Student: A glutamine on one helix of the target, the bacterial transcriptional repressor SdpR, sits in the middle of the site, facing the antibody's VH loops. These are the sequences.

Target: MIVTAQAQTDVFRAIADPTRRALLDLLRTGDRTVNELAEPFDMSRPAISQHLRLLLEARLVAVRKEGRQRRYRLNGAAIARVARWAGKFDDTAVKTRKKR

Starting antibody Fv: VH: QVQLQETGGGLVQPGASMKLSCKASGFSITSYDIYWVRQRPGQGLEWVAWISASTGETDYNDKVKGRATITRDTSSNTAYLQMSSLTSEDTAVYYCARLHPAYDYWGQGTTVTVSS VL: DIVLTQTPLTLPVSPGQRATISCRASQSLESSGLNYLQWYQQKPGQPPKLLVYWASKLASGVPARFSGSGSGTDFTLTIHPVEPEDFATYFCQQDLRLPLTFGGGTKLEIK

Co-folded model of the target and the binder:
């Protein structure tokens, strides 16, 4: 299996965009259809679909068939990678900035 | 290899109907939205229709709304565009496409000529 | 409908020179810092080919001599240096709002 930054959408690139972060935020509280995800945004459904495609390719979300609908859900494992990277700086900052 | 191929064009009389096919290979039409875009002779590009990969929701250019229907058959991995009440303004090359975000794929187009 | 106005309609250049093509939108194409504007290249008898998406991101396989810039209502495609294979018609396209709309095109011609 070939795994490169170019062969898979980079999680960091995928979350850099505010619209994609807002889509992920909506999924924190439950699985949602495309229509439910698109509703709060003032943009075309095709534009939302493009963002969801990037989130799928980065494995930040997964989609399942539910009857005639598709439901998106958050993939916590991919998010945890970002949290672990960011957490390195919290530990370093706390330890190096402790003062009396 | 990702490919899209349109068929179903040809010469039609005004007022007739047409049904164009867009055969996809190398990807599933349930994973990527499909667009129909047309180009009149010597002119620019005009969006015609869109179908959502995930929901099957559709939308249409106002010029074709009410007389156009986009559908798909997932078992044959084929999208369709059916239009009725054709006029000379519908004469164009019709493309089906899978558009960005990172790159797109277009068919070679199929030509519809609505003769007087 | 968002109208995209391209200038110039025809742009004569010599190979090796810089070509600059403008697209102006009748409404802002920006939402949350991203601009929903694409650039396409089209040669006679061929389908369009994506060059740039979201104003400034190069599509896969597109040479670095192509670049997109701009935000809001004003966008630019730059080709530098122009190569012989770049003589074609260029279209901008927006997908922030339905209906999806295209600019009228700019024909890049050999001077």
């Amino acid at each position: 299996m070939i795994v490169t930054a170019q062969a898979q959408t980079d999680v960091f690139r995928a979350i850099a965009d505010p619209t994609r972060r807002a889509l992920l935020d909506l999924l924190r509280t439950g699985d949602r259809t495309v229509n439910e995800l698109a509703e709060p945004f003032d943009m075309s459904r095709p534009a939302i679909s493009q963002h969801l495609r990037l989130l799928l390719e980065a494995r930040l979300v997964a989609v399942r068939k539910e009857g005639r609908q598709r439901r998106y859900r958050l993939n916590g494992a991919a998010i945890a990678r970002v949290a672990r990277w960011a957490g390195k700086f919290d530990d370093t900052a706390v330890k190096t900035r402790k003062k009396r | 290899q990702v490919q899209l191929q349109e068929t179903g064009g040809g010469l039609v009389q005004p007022g007739a109907s047409m049904k164009l096919s867009c055969k996809a290979s190398g990807f599933s039409i349930t994973s990527y939205d499909i667009y129909w875009v047309r180009q009149r002779p010597g002119q620019g590009l005009e969006w015609v229709a869109w179908i959502s990969a995930s929901t099957g929701e559709t939308d249409y250019n106002d010029k074709v709304k009410g007389r156009a229907t986009i559908t798909r058959d997932t078992s044959s991995n084929t999208a369709y565009l059916q239009m009725s009440s054709l006029t000379s303004e519908d004469t164009a090359v019709y493309y089906c496409a899978r558009l960005h975000p990172a790159y797109d794929y277009w068919g070679q187009g199929t030509t519809v000529t609505v003769s007087s | 409908d968002i109208v995209l106005t391209q200038t110039p309609l025809t742009l004569p250049v010599s190979p090796g020179q810089r070509a600059t093509i403008s697209c102006r939108a009748s409404q802002s194409l920006e939402s949350s810092g991203l601009n929903y504007l694409q650039w396409y290249q089209q040669k006679p008898g061929q389908p369009p080919k994506l060059l740039v998406y979201w104003a400034s991101k190069l599509a896969s396989g597109v040479p670095a001599r192509f670049s997109g810039s701009g935000s809001g209502t004003d966008f630019t495609l730059t080709i530098h240096p122009v190569e012989p294979e770049d003589f074609a018609t260029y279209f901008c396209q927006q997908d922030l709002r339905l209906p999806l709309t295209f600019g009228g095109g700019t024909k890049l011609e050999i001077k």

Tutor: That is Gln50. Every structure and every verdict on binding here comes from prediction, not measurement. Numbering runs sequentially along each chain; antibody residues carry VH or VL, and the rest are the target's.

Student: VH Tyr35 rests on Pro46 and hydrogen-bonds to Gln50. Claim: VH Tyr35 to Lys binds better than the starting design. Agree or disagree?

Tutor: Disagree; it is predicted to bind worse, with no reliable pose. Lysine probably cannot replace a ring that both covers proline and holds a hydroxyl toward glutamine.

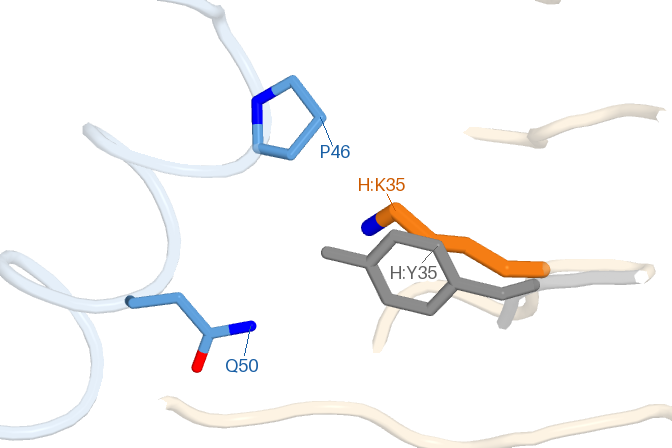
VH Tyr35 to Lys, overlaid on the starting pose near Pro46 and Gln50, with the old side chain gray, the new orange and target residues blue. These views use one predicted model apiece and draw its polar contacts as dashes; the text counts only contacts that most of the models share.

Student: VL Leu96 lies against Met43 and pairs backbones with Ser44. Does VL Leu96 to Tyr make a better binder?

Tutor: No, a far poorer one in the prediction, and its placement is uncertain. The larger ring may crowd Met43 and pull the backbones apart.

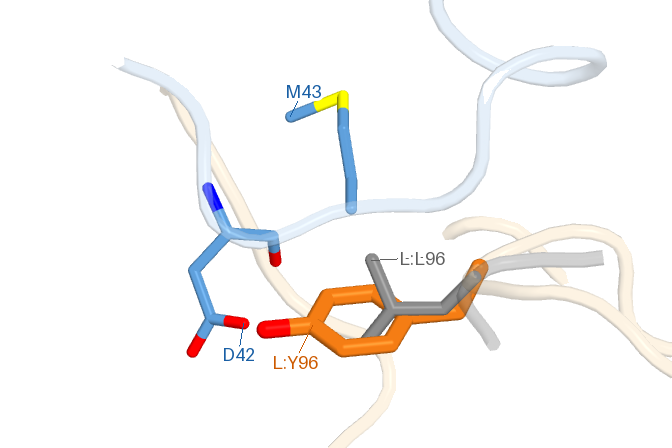
VL Leu96 to Tyr, overlaid on the starting pose beside Asp42 and Met43.

Student: VH Pro101 nestles against Gln50 and Leu54. Is VH Pro101 to Thr deleterious to binding?

Tutor: Yes, severely so by prediction, leaving no trustworthy pose. Proline offers a nonpolar surface while restraining CDR-H3, and threonine likely does neither as well.

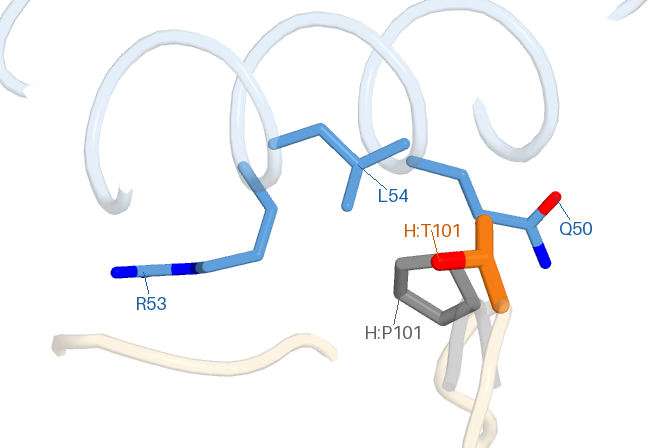
VH Pro101 to Thr, with Gln50, Arg53 and Leu54.

Student: VH His100 leans on Gln50 and hydrogen-bonds to it through the backbone. Is VH His100 to Lys an improvement?

Tutor: No, it is a large predicted step backward, without a dependable pose. A full positive charge may be unwelcome on a helix that already carries Arg53.

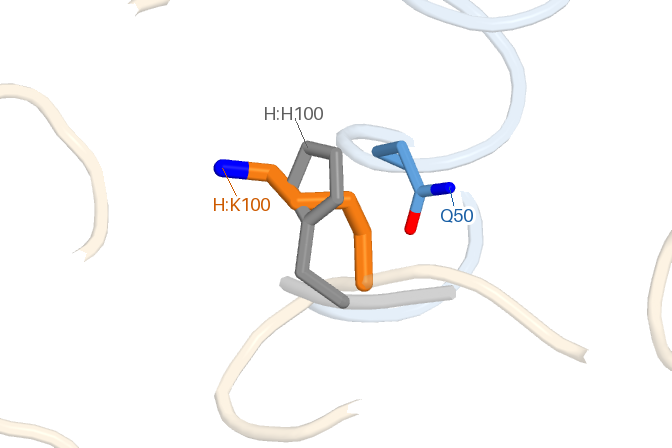
VH His100 to Lys, overlaid on the starting pose beside Gln50.

Student: VL Trp54 covers His51 and Leu54. Suppose I claim that VL Trp54 to Gln binds better. Do you agree?

Tutor: I disagree; computed binding is far worse, and no convincing pose emerges. A smaller, polar amide is probably a poor substitute for the broad indole over that patch.

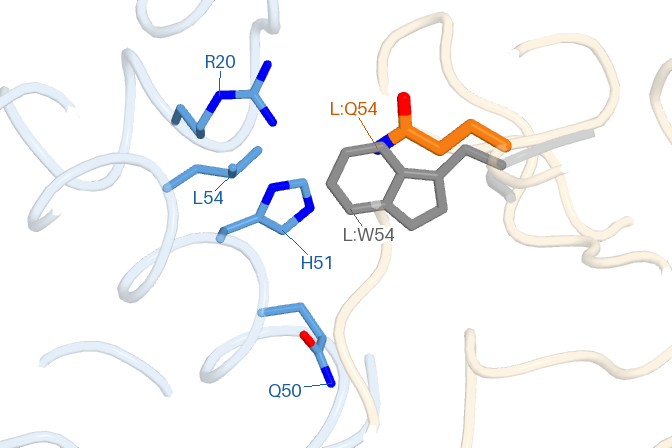
VL Trp54 to Gln, overlaid on the starting pose among Arg20, Gln50, His51 and Leu54.

Student: VL Leu34 only grazes Asp17 and His51. Is the VL Leu34 to Ile version the better binder?

Tutor: No, it is predicted to be much poorer, with no settled pose. Such faint contacts don't explain that, though branching nearer the backbone might reshape CDR-L1.

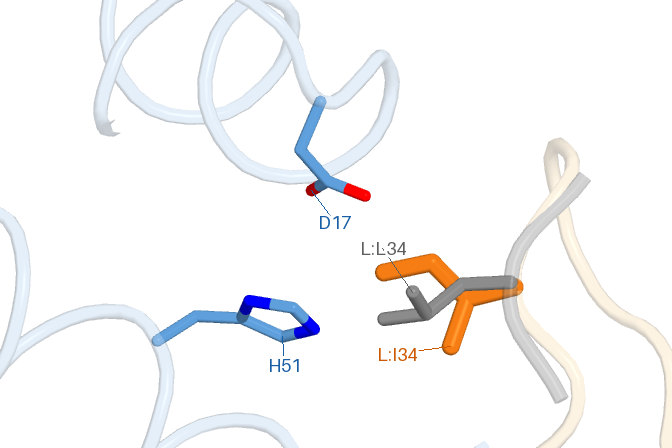
VL Leu34 to Ile, with Asp17 and His51.

Student: VH Ser54 brushes Val34, Arg70 and Tyr72. Does VH Ser54 to Gly harm binding?

Tutor: No, it is predicted to help, and this variant becomes the current lead. The glycine lightly touches Val34, Gln69 and Arg70, while VH Glu57 gains a hydrogen bond to Asn35. Glycine's backbone freedom may let CDR-H2 settle more comfortably.

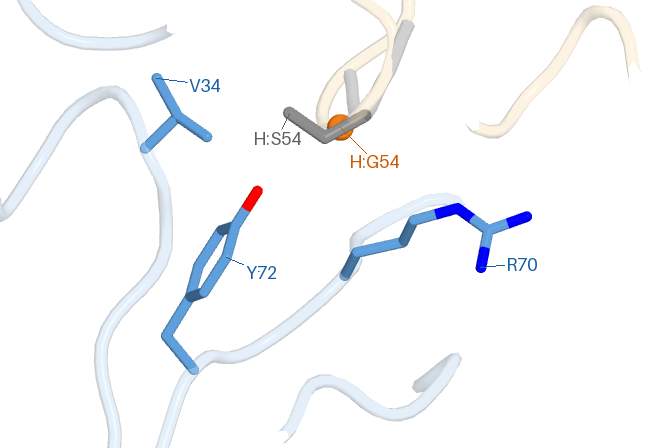
VH Ser54 to Gly, with Val34, Arg70 and Tyr72.

Student: VH Leu99 makes only slight contact with Gln50. Does VH Leu99 to Ile improve on the current lead?

Tutor: Yes, it is a large predicted improvement, and we carry it forward. Isoleucine still just skims Gln50, so its own contact doesn't explain the gain. Elsewhere, VH Trp50 now meets Ser49, VH Thr55 meets Tyr72, and VH Glu57 hydrogen-bonds to Thr33 while losing its salt bridge with Arg45. The effect is probably indirect, through how the loops sit.

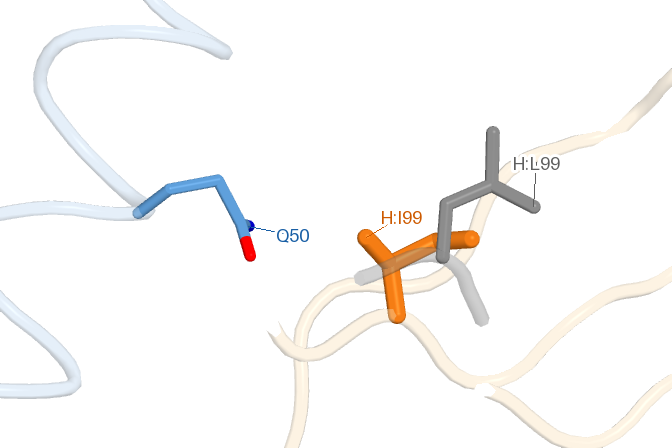
VH Leu99 to Ile, with Gln50.

Student: VH Tyr32 lies along Arg53, and VH Ser52 hardly reaches Val34 and Ser49. Claim: VH Tyr32 to Ser with VH Ser52 to Met beats the current lead. Agree?

Tutor: Agreed, the pair is predicted to bind better, and both swaps stay. VH Ser32 keeps little contact with Arg53, but VH Met52 fits against Val34, Ser49 and Tyr72. VH Glu57 regains the Arg45 salt bridge and gives up hydrogen bonds to Thr33 and the Val34 backbone, while VH Thr55 leaves Val34. A flexible, nonpolar methionine plausibly suits that patch, but this variant cannot divide the credit.

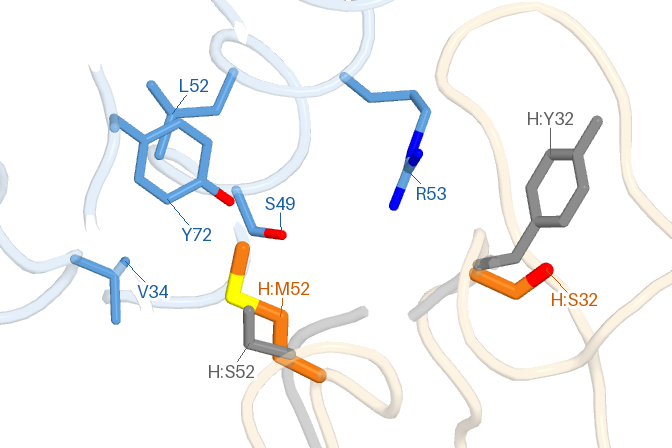
VH Tyr32 to Ser and VH Ser52 to Met, with Val34, Ser49, Leu52, Arg53 and Tyr72.

Student: In the current lead, VH His100 contacts Arg53 and the target's Glu57, hydrogen-bonding to the latter. Would VH His100 to Met be a better binder?

Tutor: No, the predictions put them about on par, so histidine stays. Methionine keeps the Arg53 contact and loses the target's Glu57. Meanwhile Arg53 gains a backbone hydrogen bond from VH Ser32 and a salt bridge with VH Asp33, which may compensate.

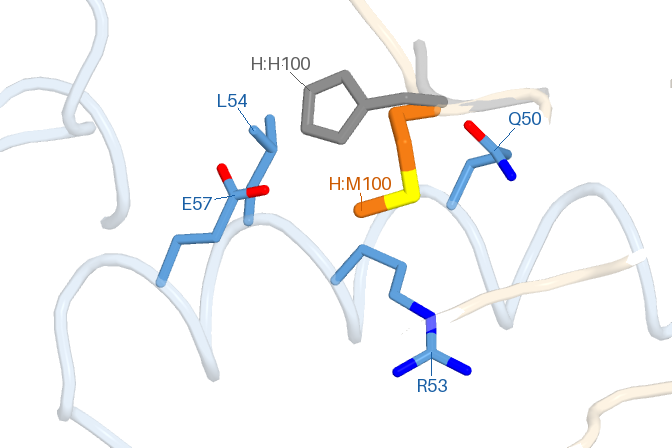
VH His100 to Met, with the target's Gln50, Arg53, Leu54 and Glu57.

Student: Back to VL Leu34, still at the fringe of Asp17 and His51. Is VL Leu34 to Tyr deleterious?

Tutor: Yes, predicted binding is worse. Yet tyrosine presses against both residues and hydrogen-bonds to Asp17, while VL Ser31 gains contact with Met43 and VL Tyr36 with His51. The contacts don't account for the loss; as with isoleucine, the loop may simply prefer leucine's shape.

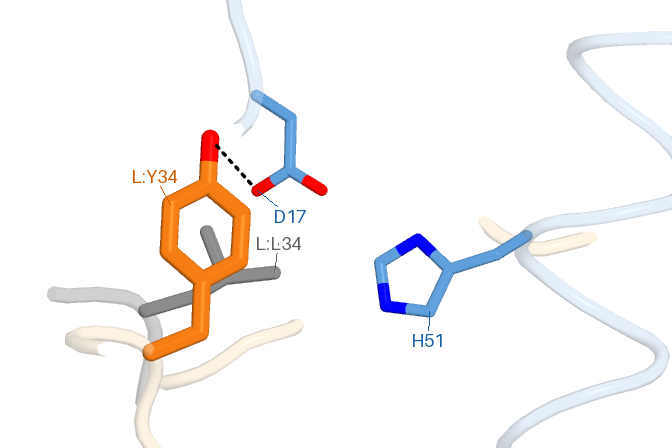
VL Leu34 to Tyr, with Asp17 and His51.

Student: VL Tyr36 sits on Met43 and Ala47 and hydrogen-bonds to His51; VL Leu98 touches Ser44 and Pro46. Is VL Tyr36 to Phe with VL Leu98 to Val an improvement?

Tutor: No, the prediction is a long step backward, with no credible pose. Phenylalanine lacks the hydroxyl for His51, and valine has less reach toward Pro46. Either or both could be responsible.

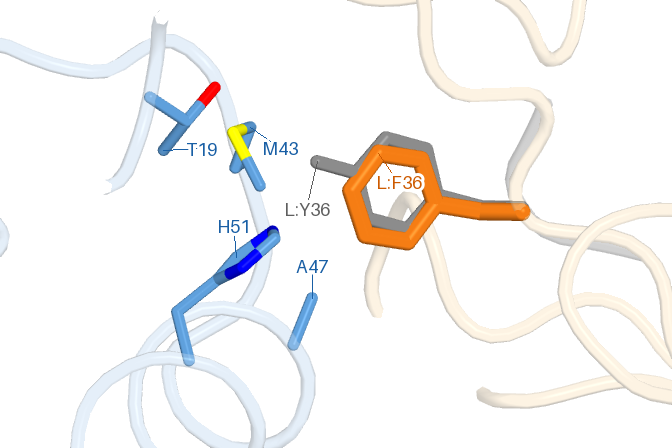
VL Tyr36 to Phe, overlaid on the lead's pose among Thr19, Met43, Ala47 and His51.

Student: VH Ser31 makes a backbone hydrogen bond to Arg53. I claim VH Ser31 to Arg, again with VL Tyr36 to Phe, binds better than the current lead. Agree or disagree?

Tutor: Disagree; it is expected to bind far worse, and its pose is unresolved. The new arginine could repel Arg53. Suspicion also falls on the missing hydroxyl, common to both pairs, but the phenylalanine swap never appears alone.

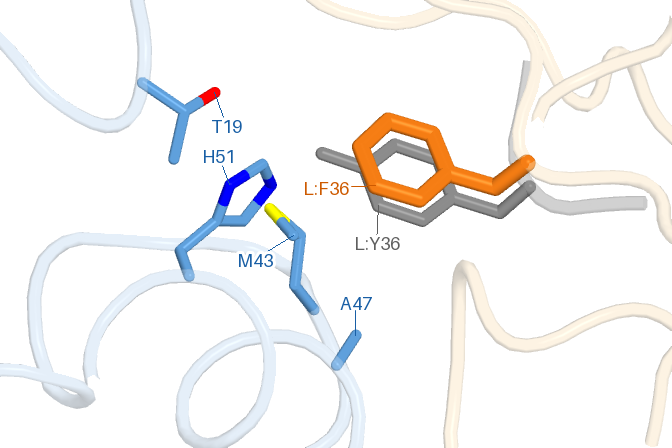
VL Tyr36 to Phe in this variant, overlaid on the lead's pose near Thr19, Met43, Ala47 and His51.

Student: VH Met52 lies against Val34, Ser49 and Tyr72. Does VH Met52 to Gly give a better binder?

Tutor: No, a poorer one by prediction. Glycine holds no lasting contact with the target. Because this swap comes alone, it supports the idea that methionine's packing contributes.

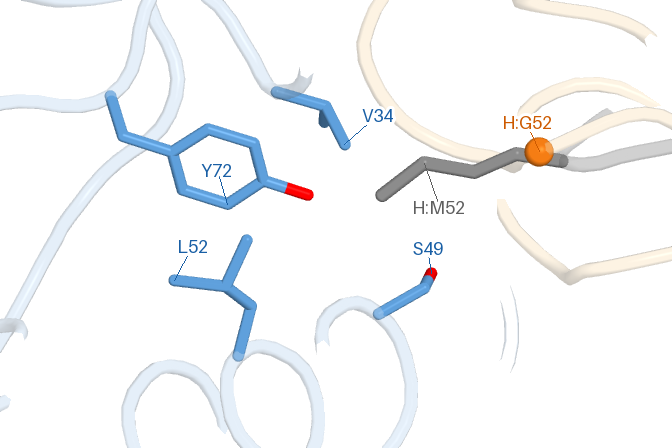
VH Met52 to Gly, with Val34, Ser49, Leu52 and Tyr72.

Student: VH Asp33 hydrogen-bonds to Ser49 and Gln50. Is VH Asp33 to Ser, together with that same VH Met52 to Gly, deleterious?

Tutor: Yes, heavily so in the prediction, and no pose can be trusted. The drop exceeds that for glycine alone, suggesting that aspartate matters, at least once methionine is gone. Serine is shorter and uncharged, so it may miss those hydrogen bonds.

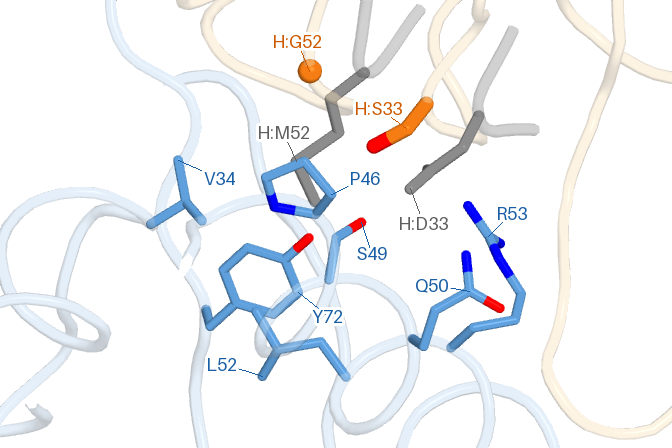
VH Asp33 to Ser and VH Met52 to Gly, overlaid on the lead's pose near Val34, Ser49, Gln50 and Tyr72.

Student: VL Leu96 still contacts Met43 and bonds backbone to backbone with Ser44. Does VL Leu96 to Gln improve on the current lead?

Tutor: No, it is a major predicted setback, with no firm pose. Glutamine is close to leucine in size but polar. Given the tyrosine result too, Met43 seems to want a nonpolar partner of moderate bulk.

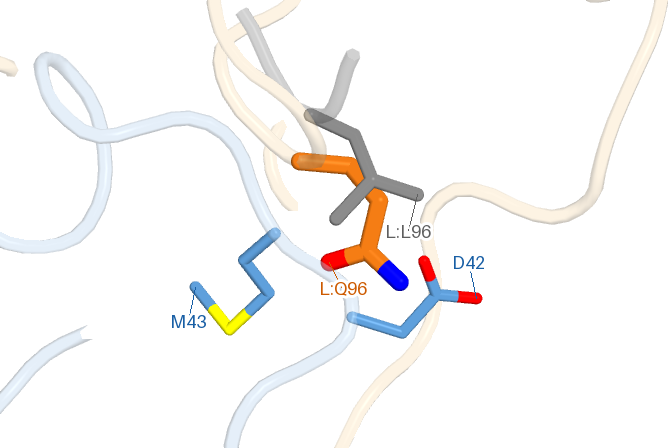
VL Leu96 to Gln, overlaid on the lead's pose beside Asp42 and Met43.

Student: Which design comes out best overall?

Tutor: The one carrying VH Tyr32 to Ser, VH Ser52 to Met, VH Ser54 to Gly and VH Leu99 to Ile, with VL unchanged. It is predicted to bind far better than the start, with a confidently modelled interface.

Its sequence: VH: QVQLQETGGGLVQPGASMKLSCKASGFSITSSDIYWVRQRPGQGLEWVAWIMAGTGETDYNDKVKGRATITRDTSSNTAYLQMSSLTSEDTAVYYCARIHPAYDYWGQGTTVTVSS VL: DIVLTQTPLTLPVSPGQRATISCRASQSLESSGLNYLQWYQQKPGQPPKLLVYWASKLASGVPARFSGSGSGTDFTLTIHPVEPEDFATYFCQQDLRLPLTFGGGTKLEIK

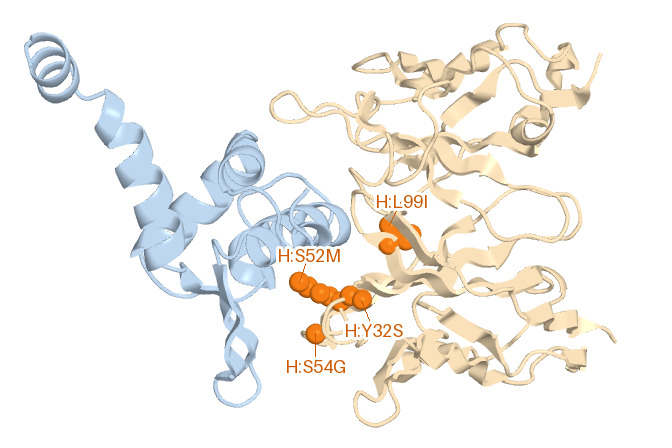
The whole final complex, with the target pale blue, the binder pale orange and side chains that differ from the start as orange spheres.

Student: So what does this target want from a binder?

Tutor: Along the central helix, the predictions favor hydrogen bonds beside close packing: VH Asp33 for Ser49 and Gln50, VH Pro101 against Gln50 and Leu54, the broad VL Trp54 over His51 and Leu54, and probably the VL Tyr36 hydroxyl for His51. VH 35 does better with tyrosine than lysine, and VH 100 accepts histidine or methionine.

On the flanks, they favor nonpolar side chains that fit: VL Leu96 on Met43, and VH Met52 against Val34 and Tyr72. Salt bridges from VH Glu57 and VH Asp59 to Arg45, and from VL Arg97 to Asp42, complete the modelled interface, though no swap tests them. Lightly touching positions count too, apparently through loop shape, with VH Gly54, VH Ile99 and VL Leu34 preferred.

The predictions argue against adding positive charge near Gln50 and Arg53, stripping away the side chains that cover nonpolar patches, and putting a polar or bulky residue at VL 96. They also warn against assuming that extra contacts help or that a conservative swap is harmless.